# Reading a minibinder interface on a MaoC dehydratase

The binder covers a surface made mostly of loops, where nonpolar side chains lie among polar and charged groups. This surface belongs to a MaoC domain protein dehydratase from Thermotogota.

Target sequence: MKYEEIKINQAYETDKKITANMVESFAEITGDKNPIHLDEEFASHTLFKKRIVHGMLSVSIISSILGMEFPGPGTIYMKQEVKFLKPIYIDEKITVKITVKDKIEEKFRLVLATQIIKEDGSLGIDGEALVLFKS

Starting minibinder, 84 residues: GKEDLEEEMEEILEDNPMALFLLGEYLSENFDGSDVDAEELAEAFNTAGYEAAIELAMDIAEGMEEEEIEEALETVKEELAYFI

Structure prediction before any mutation:
Amino acid sequence: MKYEEIKINQAYETDKKITANMVESFAEITGDKNPIHLDEEFASHTLFKKRIVHGMLSVSIISSILGMEFPGPGTIYMKQEVKFLKPIYIDEKITVKITVKDKIEEKFRLVLATQIIKEDGSLGIDGEALVLFKS
Amino acid sequence: GKEDLEEEMEEILEDNPMALFLLGEYLSENFDGSDVDAEELAEAFNTAGYEAAIELAMDIAEGMEEEEIEEALETVKEELAYFI
């Protein structure tokens, strides 16, 4: 895909699932071993009711899509803003949606809305990325 | 007083969108019929944005006793600290 082919309001959607093994691996790699992510009994006594995915693990899925799928290889990740609106649960089917909000053509940059939509259709994460994509 | 607690609740909700989710879950667990309030908060957030959802949350809080607001606020703050 070439930069010139990307249009404002173009959207890319893909379904993902964050598994217990991914959560456990992320905790081990990062050291974030908060029991809300790892201990089902602990989580069952909270308002979250069950284990939740690390907020930053969910954001890392967005990074993967930008780099591997849309815009894809060659994308340079410059900035990311995020809001954590609702918990993402382990094994929940989520939809990652990337929408082109703006192009800074002279610099080959894209301003991207980056969202994670929960299985029930509600918004779990809202955010914005600035990327460089020179094709 | 109640007014001070309402002010603190509004500030936390404005600063922390996850707090709105937690308030909805708290209401669902602790008050008869509050499952509708939790659902209405989520709907307002999804369709009109978090400012509209905060206004609805504050309308609900206006109908609560001071001690109920204090307990809700304390629980939401404690639970919010689990999220990272």
């Amino acid at each position: 895909m070439k930069y010139e082919e990307i249009k404002i309001n173009q959207a890319y959607e893909t379904d993902k699932k964050i598994t217990a093994n991914m959560v456990e691996s992320f905790a081990e790699i990062t050291g974030d071993k908060n029991p809300i992510h790892l201990d089902e009994e602990f989580a069952s006594h909270t308002l979250f009711k069950k284990r939740i995915v690390h907020g930053m693990l969910s954001v890392s899925i967005i990074s993967s899509i930008l780099g591997m799928e849309f815009p894809g290889p060659g994308t340079i990740y410059m900035k990311q803003e995020v809001k954590f609106l609702k918990p993402i649960y382990i094994d929940e089917k989520i939809t990652v949606k990337i929408t082109v909000k703006d192009k800074i053509e002279e610099k080959f940059r894209l301003v991207l809305a980056t969202q994670i939509i929960k299985e029930d259709g509600s918004l779990g994460i809202d955010g914005e990325a600035l990327v460089l994509f020179k094709s | 007083g109640k007014e001070d607690l309402e002010e603190e609740m509004e500030e936390i909700l404005e600063d922390n969108p996850m707090a709105l989710f937690l308030l909805g879950e708290y209401l669902s667990e602790n008050f008869d019929g509050s499952d509708v309030d939790a659902e209405e908060l989520a709907e307002a957030f999804n369709t009109a944005g978090y400012e509209a959802a905060i206004e609805l949350a504050m309308d609900i809080a206006e109908g609560m006793e001071e001690e109920e607001i204090e307990e809700a606020l304390e629980t939401v703050k404690e639970e919010l600290a689990y999220f990272i």

Every structure and outcome here is a computed view of the interface, not a laboratory measurement. Each variant makes replacements in the baseline, the best binder design so far.

## Variant 1

Problem: Is the version with Glu25→Val and Ile84→Gln a better binder than the starting baseline?

Solution: Yes, it is predicted to be better, and becomes the baseline. In helix 2, Val25 gives up a salt bridge to target Lys49 but still meets target Leu47, a suitably nonpolar partner. Terminal Gln84 makes only light contact. Elsewhere, binder Phe45 and Asn46 engage target Lys86. Neither replacement can be credited alone.

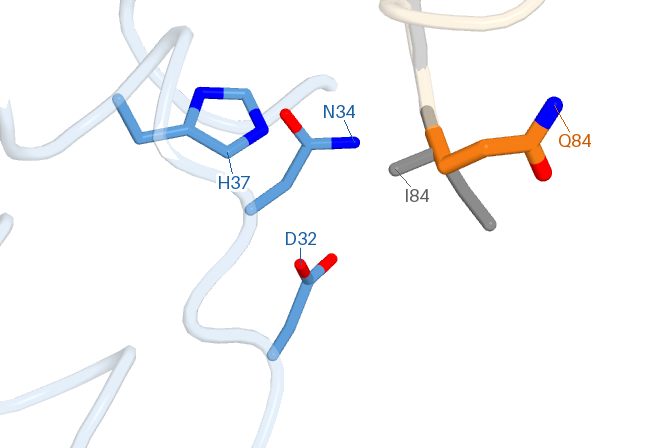
Ile84→Gln, with the old side chain gray, the new one orange, and target Asp32, Asn34 and His37 blue. These views use one predicted model apiece and draw its polar contacts as dashes; the text follows the consensus of the predictions, so the two can differ.

## Variant 2

Problem: Do Asp15→Glu, Phe21→Trp and Glu79→Asn improve binding?

Solution: Yes, predicted binding improves, and all three carry forward. In helix 2, Trp21 keeps target Lys86 and Pro87 and adds Phe48, plausibly because its larger ring spans them. In helix 5, Asn79 loses target Thr46 but retains the hydrogen bond to Leu47's backbone. Position 15 has no lasting contact either way.

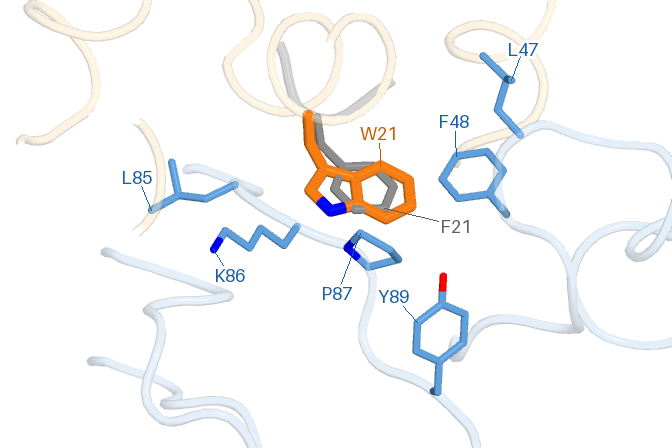
Phe21→Trp beside target Phe48, Lys86 and Pro87.

## Variant 3

Problem: Where does the variant with Ala42→Met, Tyr50→Ala, Ala81→Ser and Gln84→Asn land?

Solution: Above the baseline in predicted binding, so it takes over. Asn84 keeps the backbone hydrogen bond to target Gly55 and adds hydrogen bonds to Asp32, Asn34 and His37, suggesting that the shorter amide fits this polar pocket. Met42 grazes target Lys86, while positions 50 and 81 make no steady contact. Asn84 is the likeliest contributor, though it is not isolated.

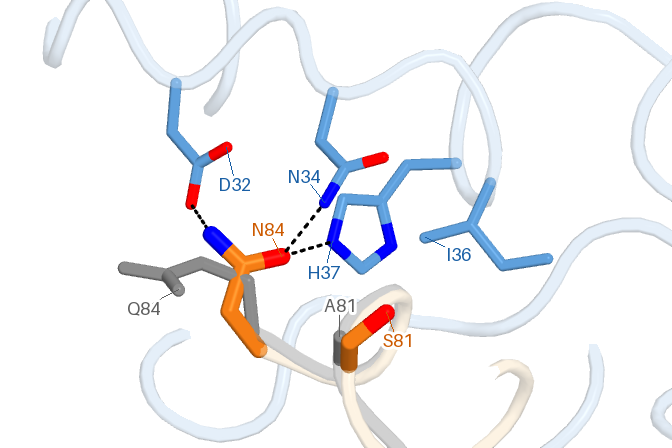
Gln84→Asn and Ala81→Ser near target Asp32, Asn34 and His37.

## Variant 4

Problem: Are Glu29→Gln and Tyr82→Arg an upgrade?

Solution: No, they are a predicted downgrade. Neutral Gln29 loses helix 2's salt bridge to target Lys49. In helix 5, Arg82 still meets target Phe42 and Thr46 but leaves Ile36, which may prefer an aromatic neighbour.

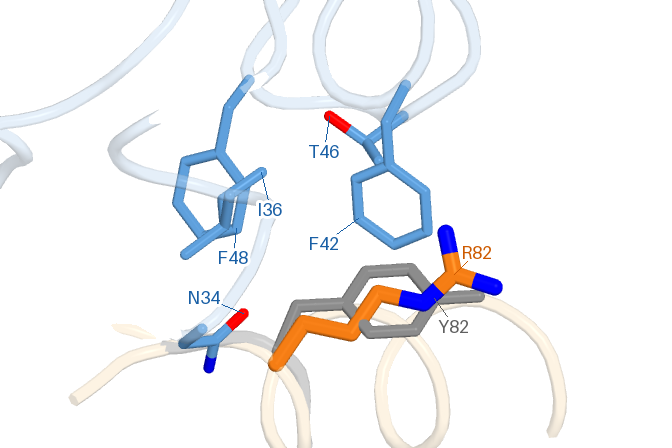
Tyr82→Arg beside target Ile36, Phe42 and Thr46.

## Variant 5

Problem: Do Leu22→Val, Tyr26→Phe, Glu29→Gln and Phe83→His make a better binder?

Solution: No, the prediction is a far poorer one. Val22 and Phe26 only brush target Leu47, and the salt bridge goes. In the binder's tail, the more polar His83 loses target Ile52, while neighbouring Asn84 loses its pocket hydrogen bonds.

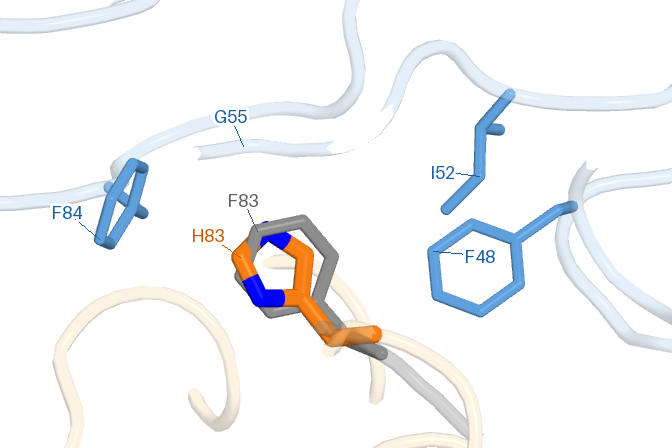
Phe83→His among target Phe48, Ile52 and Phe84.

## Variant 6

Problem: Does binding improve with Glu29→Ser, Asn79→Leu and Phe83→Trp?

Solution: No, modelled binding is much worse. Ser29 forfeits the salt bridge, and Leu79's side chain cannot hydrogen-bond to the backbone of target Leu47. Trp83 adds target Pro87, but binder Leu22, Tyr82 and Asn84 all shed contacts, perhaps because the added bulk shifts the fit.

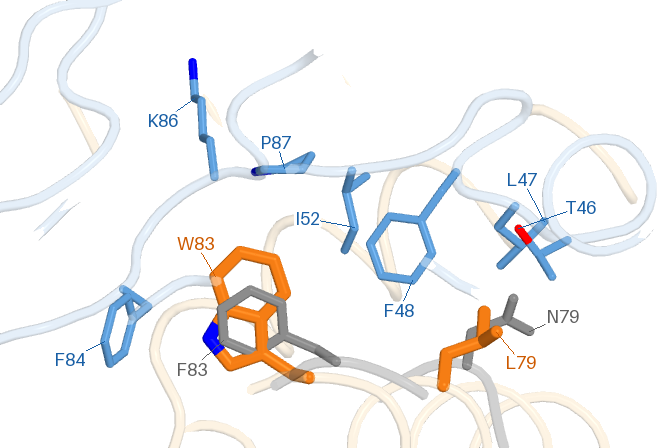
Phe83→Trp and Asn79→Leu near target Leu47, Ile52 and Pro87.

## Variant 7

Problem: Where do Leu22→Met, Glu29→His, Phe45→Tyr and Tyr82→Gln place the design?

Solution: Far below the baseline in the prediction. Met22 preserves leucine's contacts, and Tyr45 moves from target Lys86 to Leu85. The likelier costs are the missing salt bridge and Gln82's loss of target Ile36 and Thr46, which the broad tyrosine ring covers.

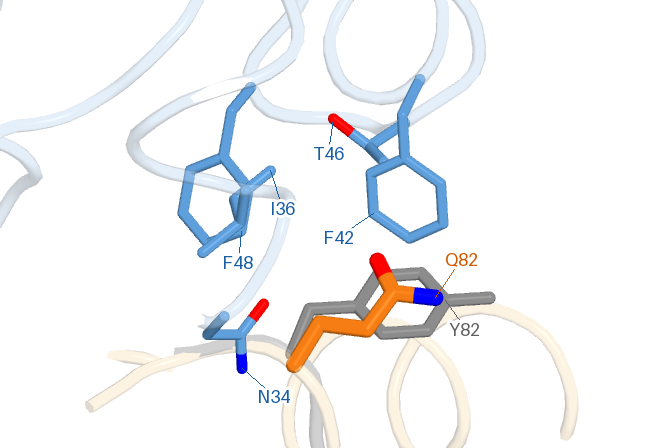
Tyr82→Gln beside target Ile36, Phe42 and Thr46.

## Variant 8

Problem: Is combining Met18→Glu, Trp21→Phe, Asn46→Ala and Asn84→Asp an upgrade?

Solution: No, it is a large predicted downgrade. The binder cannot be placed reliably, so explanations are tentative. Glu18 would bring charge to methionine's largely nonpolar site around target Phe84 and Pro87, and Asp84 might repel target Asp32.

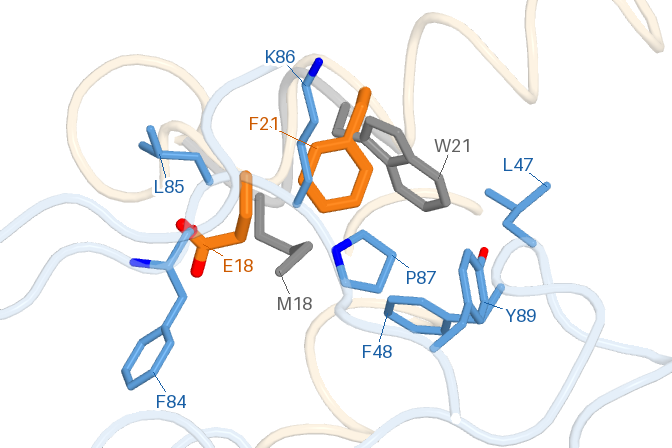
Trp21→Phe and Met18→Glu, laid onto the baseline pose, near target Phe48, Phe84 and Pro87.

## Variant 9

Problem: Is the Glu10→Arg, Ser28→Ala and Phe45→Tyr version a better binder?

Solution: No, it is predicted to be on par, and the baseline stays. Positions 10 and 28 have no steady target partner. In helix 3, Tyr45 trades target Lys86 for Leu85, so either ring appears acceptable there.

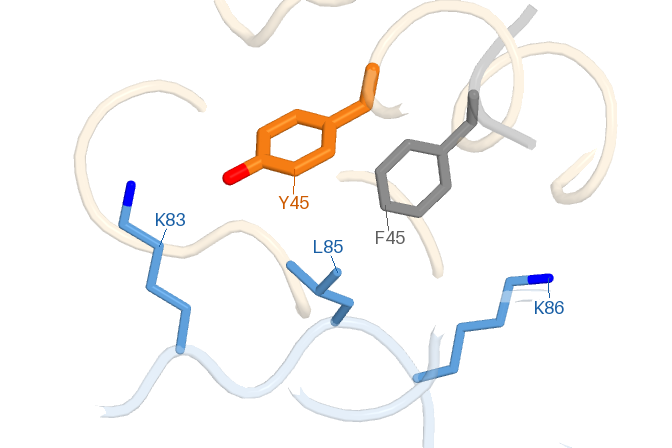
Phe45→Tyr beside target Lys83, Leu85 and Lys86.

## Variant 10

Problem: Do Asn46→Gln, Tyr82→Glu and Phe83→His improve binding?

Solution: No, predicted binding worsens. Gln46 drops the hydrogen bond to target Lys86, Glu82 loses target Asn34 and Thr46, and His83 exchanges target Ile52 and Phe84 for Phe48. Binder Asn84 loses its pocket bonds, suggesting that the preceding rings help position it.

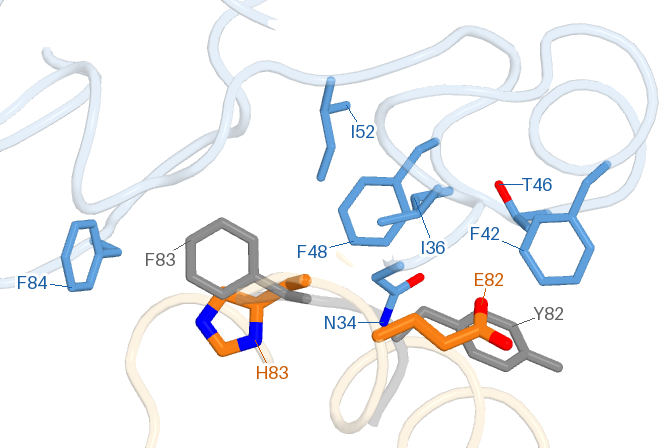
Tyr82→Glu and Phe83→His near target Phe42, Phe48 and Ile52.

## Variant 11

Problem: Where does the Met18→Ser, Leu22→His, Glu29→Val and Asn79→Glu variant land?

Solution: Far below the baseline, as computed, with no dependable bound arrangement. Polar Ser18 and His22 probably erode helix 2's nonpolar face, and Val29 cannot form a salt bridge. Glu79 is less suspect, since the starting design accommodates it.

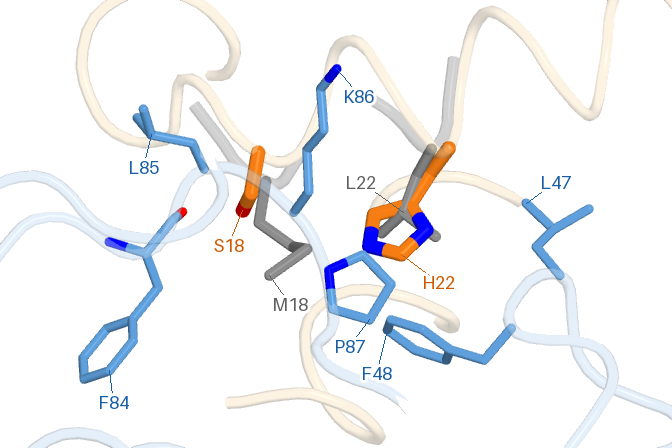
Met18→Ser and Leu22→His, laid onto the baseline pose, near target Leu47, Phe48 and Phe84.

## Variant 12

Problem: Are Met18→Phe, Leu22→Gly, Val25→Thr and Asn79→Leu an upgrade?

Solution: No, a steep downgrade is predicted. Phe18 and Thr25 retain their predecessors' partners. Gly22, however, has no side chain to cover target Leu47 and Phe48 and may loosen the helix. Leu79 again loses the hydrogen bond to target Leu47, and binder Tyr82 and Asn84 lose theirs to target Asn34.

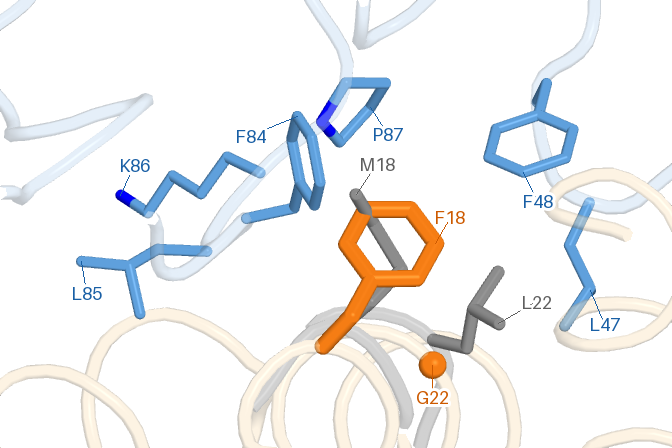
Met18→Phe and Leu22→Gly near target Leu47, Phe48 and Phe84.

## Variant 13

Problem: Do Leu22→Trp, Phe45→Leu, Asn46→Phe and Asn79→Asp give a better binder?

Solution: No, it is expected to be far poorer. Its placement is too uncertain for contacts to explain why. Trp22 might crowd target Leu47 and Phe48, and Phe46 lacks the amide that could bond to target Lys86.

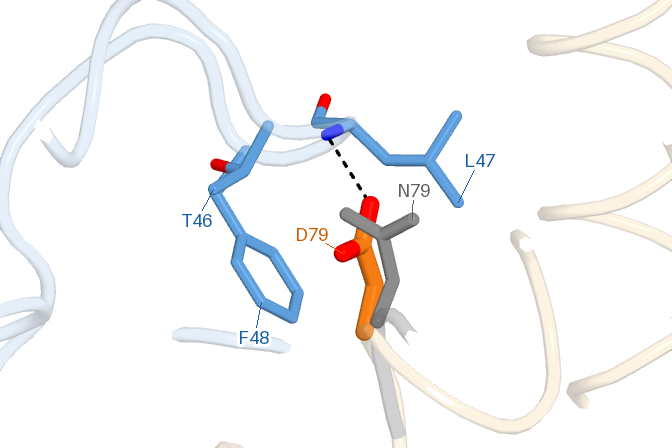
Asn79→Asp with target Thr46, Leu47 and Phe48.

## Variant 14

Problem: Does binding improve with Trp21→Tyr, Glu29→Tyr, Met42→Thr and Tyr82→Asn?

Solution: No, computed binding falls sharply. The smaller Tyr21 misses target Phe48, and Asn82 misses target Ile36 and Thr46. Tyr29 rests against target Lys49 without pairing charges, while Thr42 loses a faint contact. Reduced nonpolar coverage is a plausible cause.

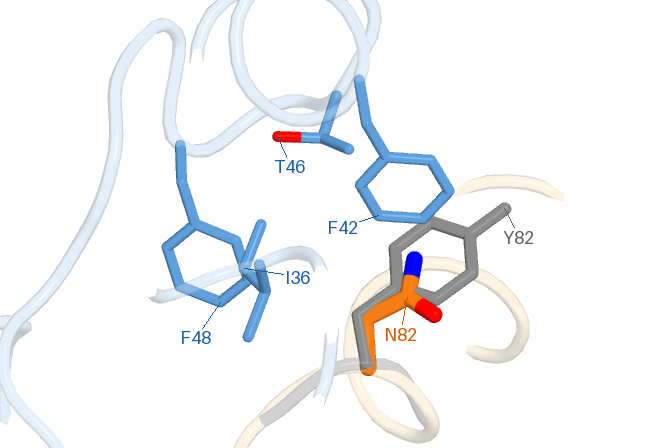
Tyr82→Asn beside target Ile36, Phe42 and Thr46.

## Variant 15

Problem: Where do Leu22→Val, Val25→Leu, Phe45→Val and Phe83→His leave the design?

Solution: Far beneath the baseline in predicted binding. Val22, Leu25 and Val45 only skim their partners, so nonpolar character seems insufficient without the matching shape. His83 loses target Ile52 and, as in variants 5 and 10, comes with the loss of binder Asn84's pocket bonds.

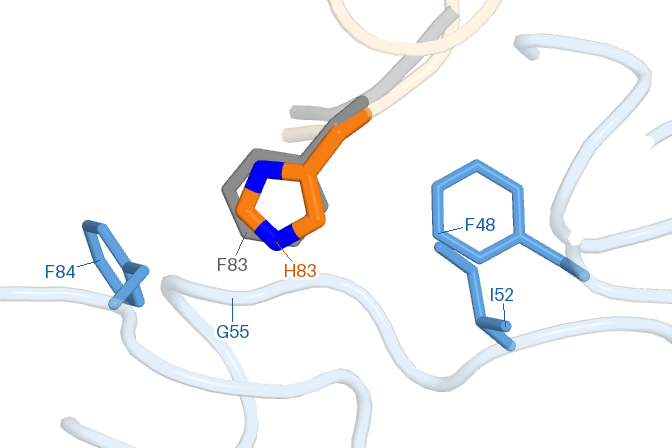
Phe83→His among target Phe48, Ile52 and Phe84.

## Variant 16

Problem: Is combining Val25→Met, Asn46→Trp, Phe83→Leu and Asn84→Tyr an upgrade?

Solution: No, it is a major predicted downgrade. Tyr84, probably too large for the pocket, loses all of asparagine's hydrogen bonds. Leu83 leaves target Ile52 and Phe84 for Phe48, and Trp46 leaves target Lys86. Met25's added contact with target Lys49 does not compensate.

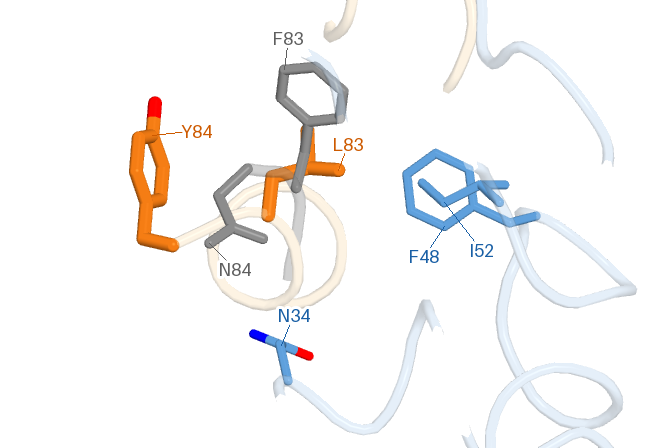
Asn84→Tyr and Phe83→Leu, with the old binder laid onto the new pose, near target Asn34, Phe48 and Ile52.

## Variant 17

Problem: Is the Met18→Arg and Phe83→Trp version a better binder?

Solution: No, it is modelled as poorer. Charged Arg18 still touches target Phe84 but loses the backbone hydrogen bond there and the packing along Leu85, Lys86 and Pro87. Trp83 gains target Phe48, Lys86 and Pro87 while losing Phe84, so its wider reach does not rescue the pair.

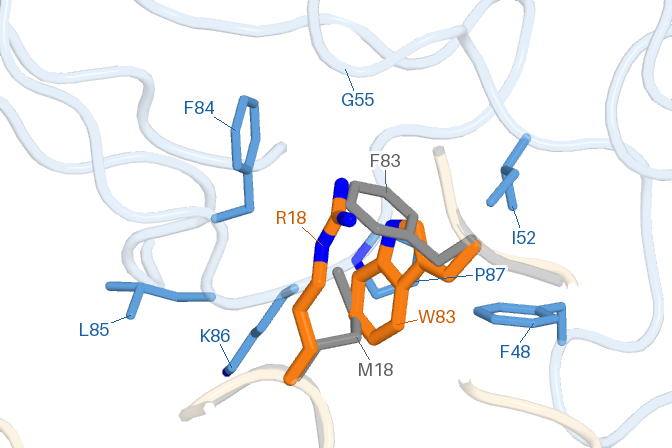
Phe83→Trp and Met18→Arg near target Ile52, Phe84 and Pro87.

## Variant 18

Problem: Do Leu22→Ile, Val25→Gln and Tyr82→Ser improve binding?

Solution: No, predicted binding is much weaker. Gln25 keeps target Leu47, but the differently branched Ile22 loses it. Small Ser82 keeps its backbone hydrogen bond to target Asn34 and none of the ring's packing. Binder Asn84's pocket bonds also disappear.

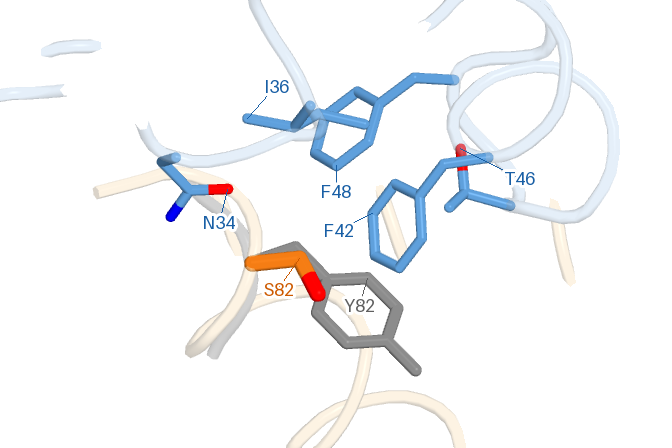
Tyr82→Ser beside target Asn34, Ile36 and Phe42.

## Variant 19

Problem: Where does the Val25→Lys, Met42→Gln, Asn46→His and Tyr82→Asp variant land?

Solution: Below the baseline, by prediction. Lys25 still meets target Leu47, and Gln42 settles against target Lys86, but His46 loses its hydrogen bond there. Short, charged Asp82 gives up target Ile36 and Thr46, and binder Asn84 again loses its pocket bonds.

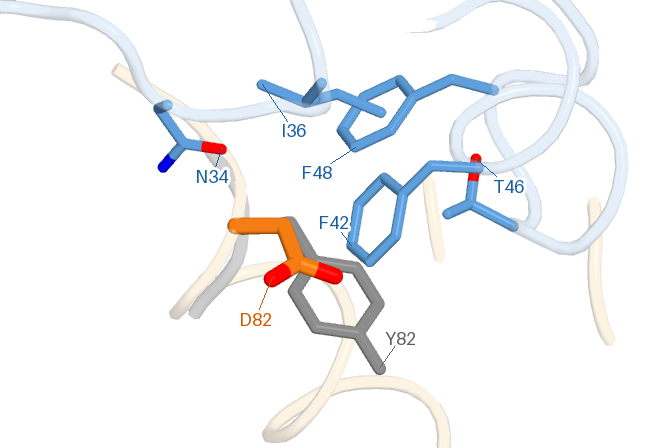
Tyr82→Asp beside target Ile36, Phe42 and Thr46.

## What this target wants

The best design is variant 3, which carries the replacements of variants 1 to 3 and is predicted to bind far better than the start.

Final sequence: GKEDLEEEMEEILEENPMALWLLGVYLSENFDGSDVDAEELMEAFNTAGAEAAIELAMDIAEGMEEEEIEEALETVKENLSYFN

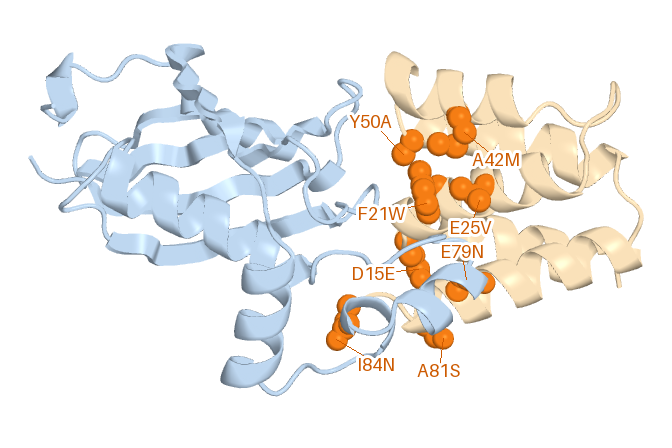
The final complex, with the target pale blue, the binder pale orange and side chains that differ from the start as orange spheres.

Because replacements always come in groups, preferences at single positions are inferences. At the binder's C-terminal end, the predictions favor two rings followed by a short amide: Tyr82 against target Ile36, Phe42 and Thr46; Phe83 against target Ile52 and Phe84; and Asn84 bonded to target Asp32, Asn34, His37 and Gly55.

Along helix 2, they favor a fitted nonpolar face, with Met18 along target residues 84 to 87, Trp21 spanning target Phe48 and Pro87, and Leu22 and Val25 on target Leu47. Around it they favor polar links from binder Glu29, Asn46 and Asn79 to target Lys49, Lys86 and the Leu47 backbone, respectively.

Binder position 45 appears to tolerate phenylalanine or tyrosine. The predictions disfavor combinations that put a polar or charged side chain at 18, reshape Leu22, remove the charge at 29, or replace Tyr82, Phe83 or Asn84.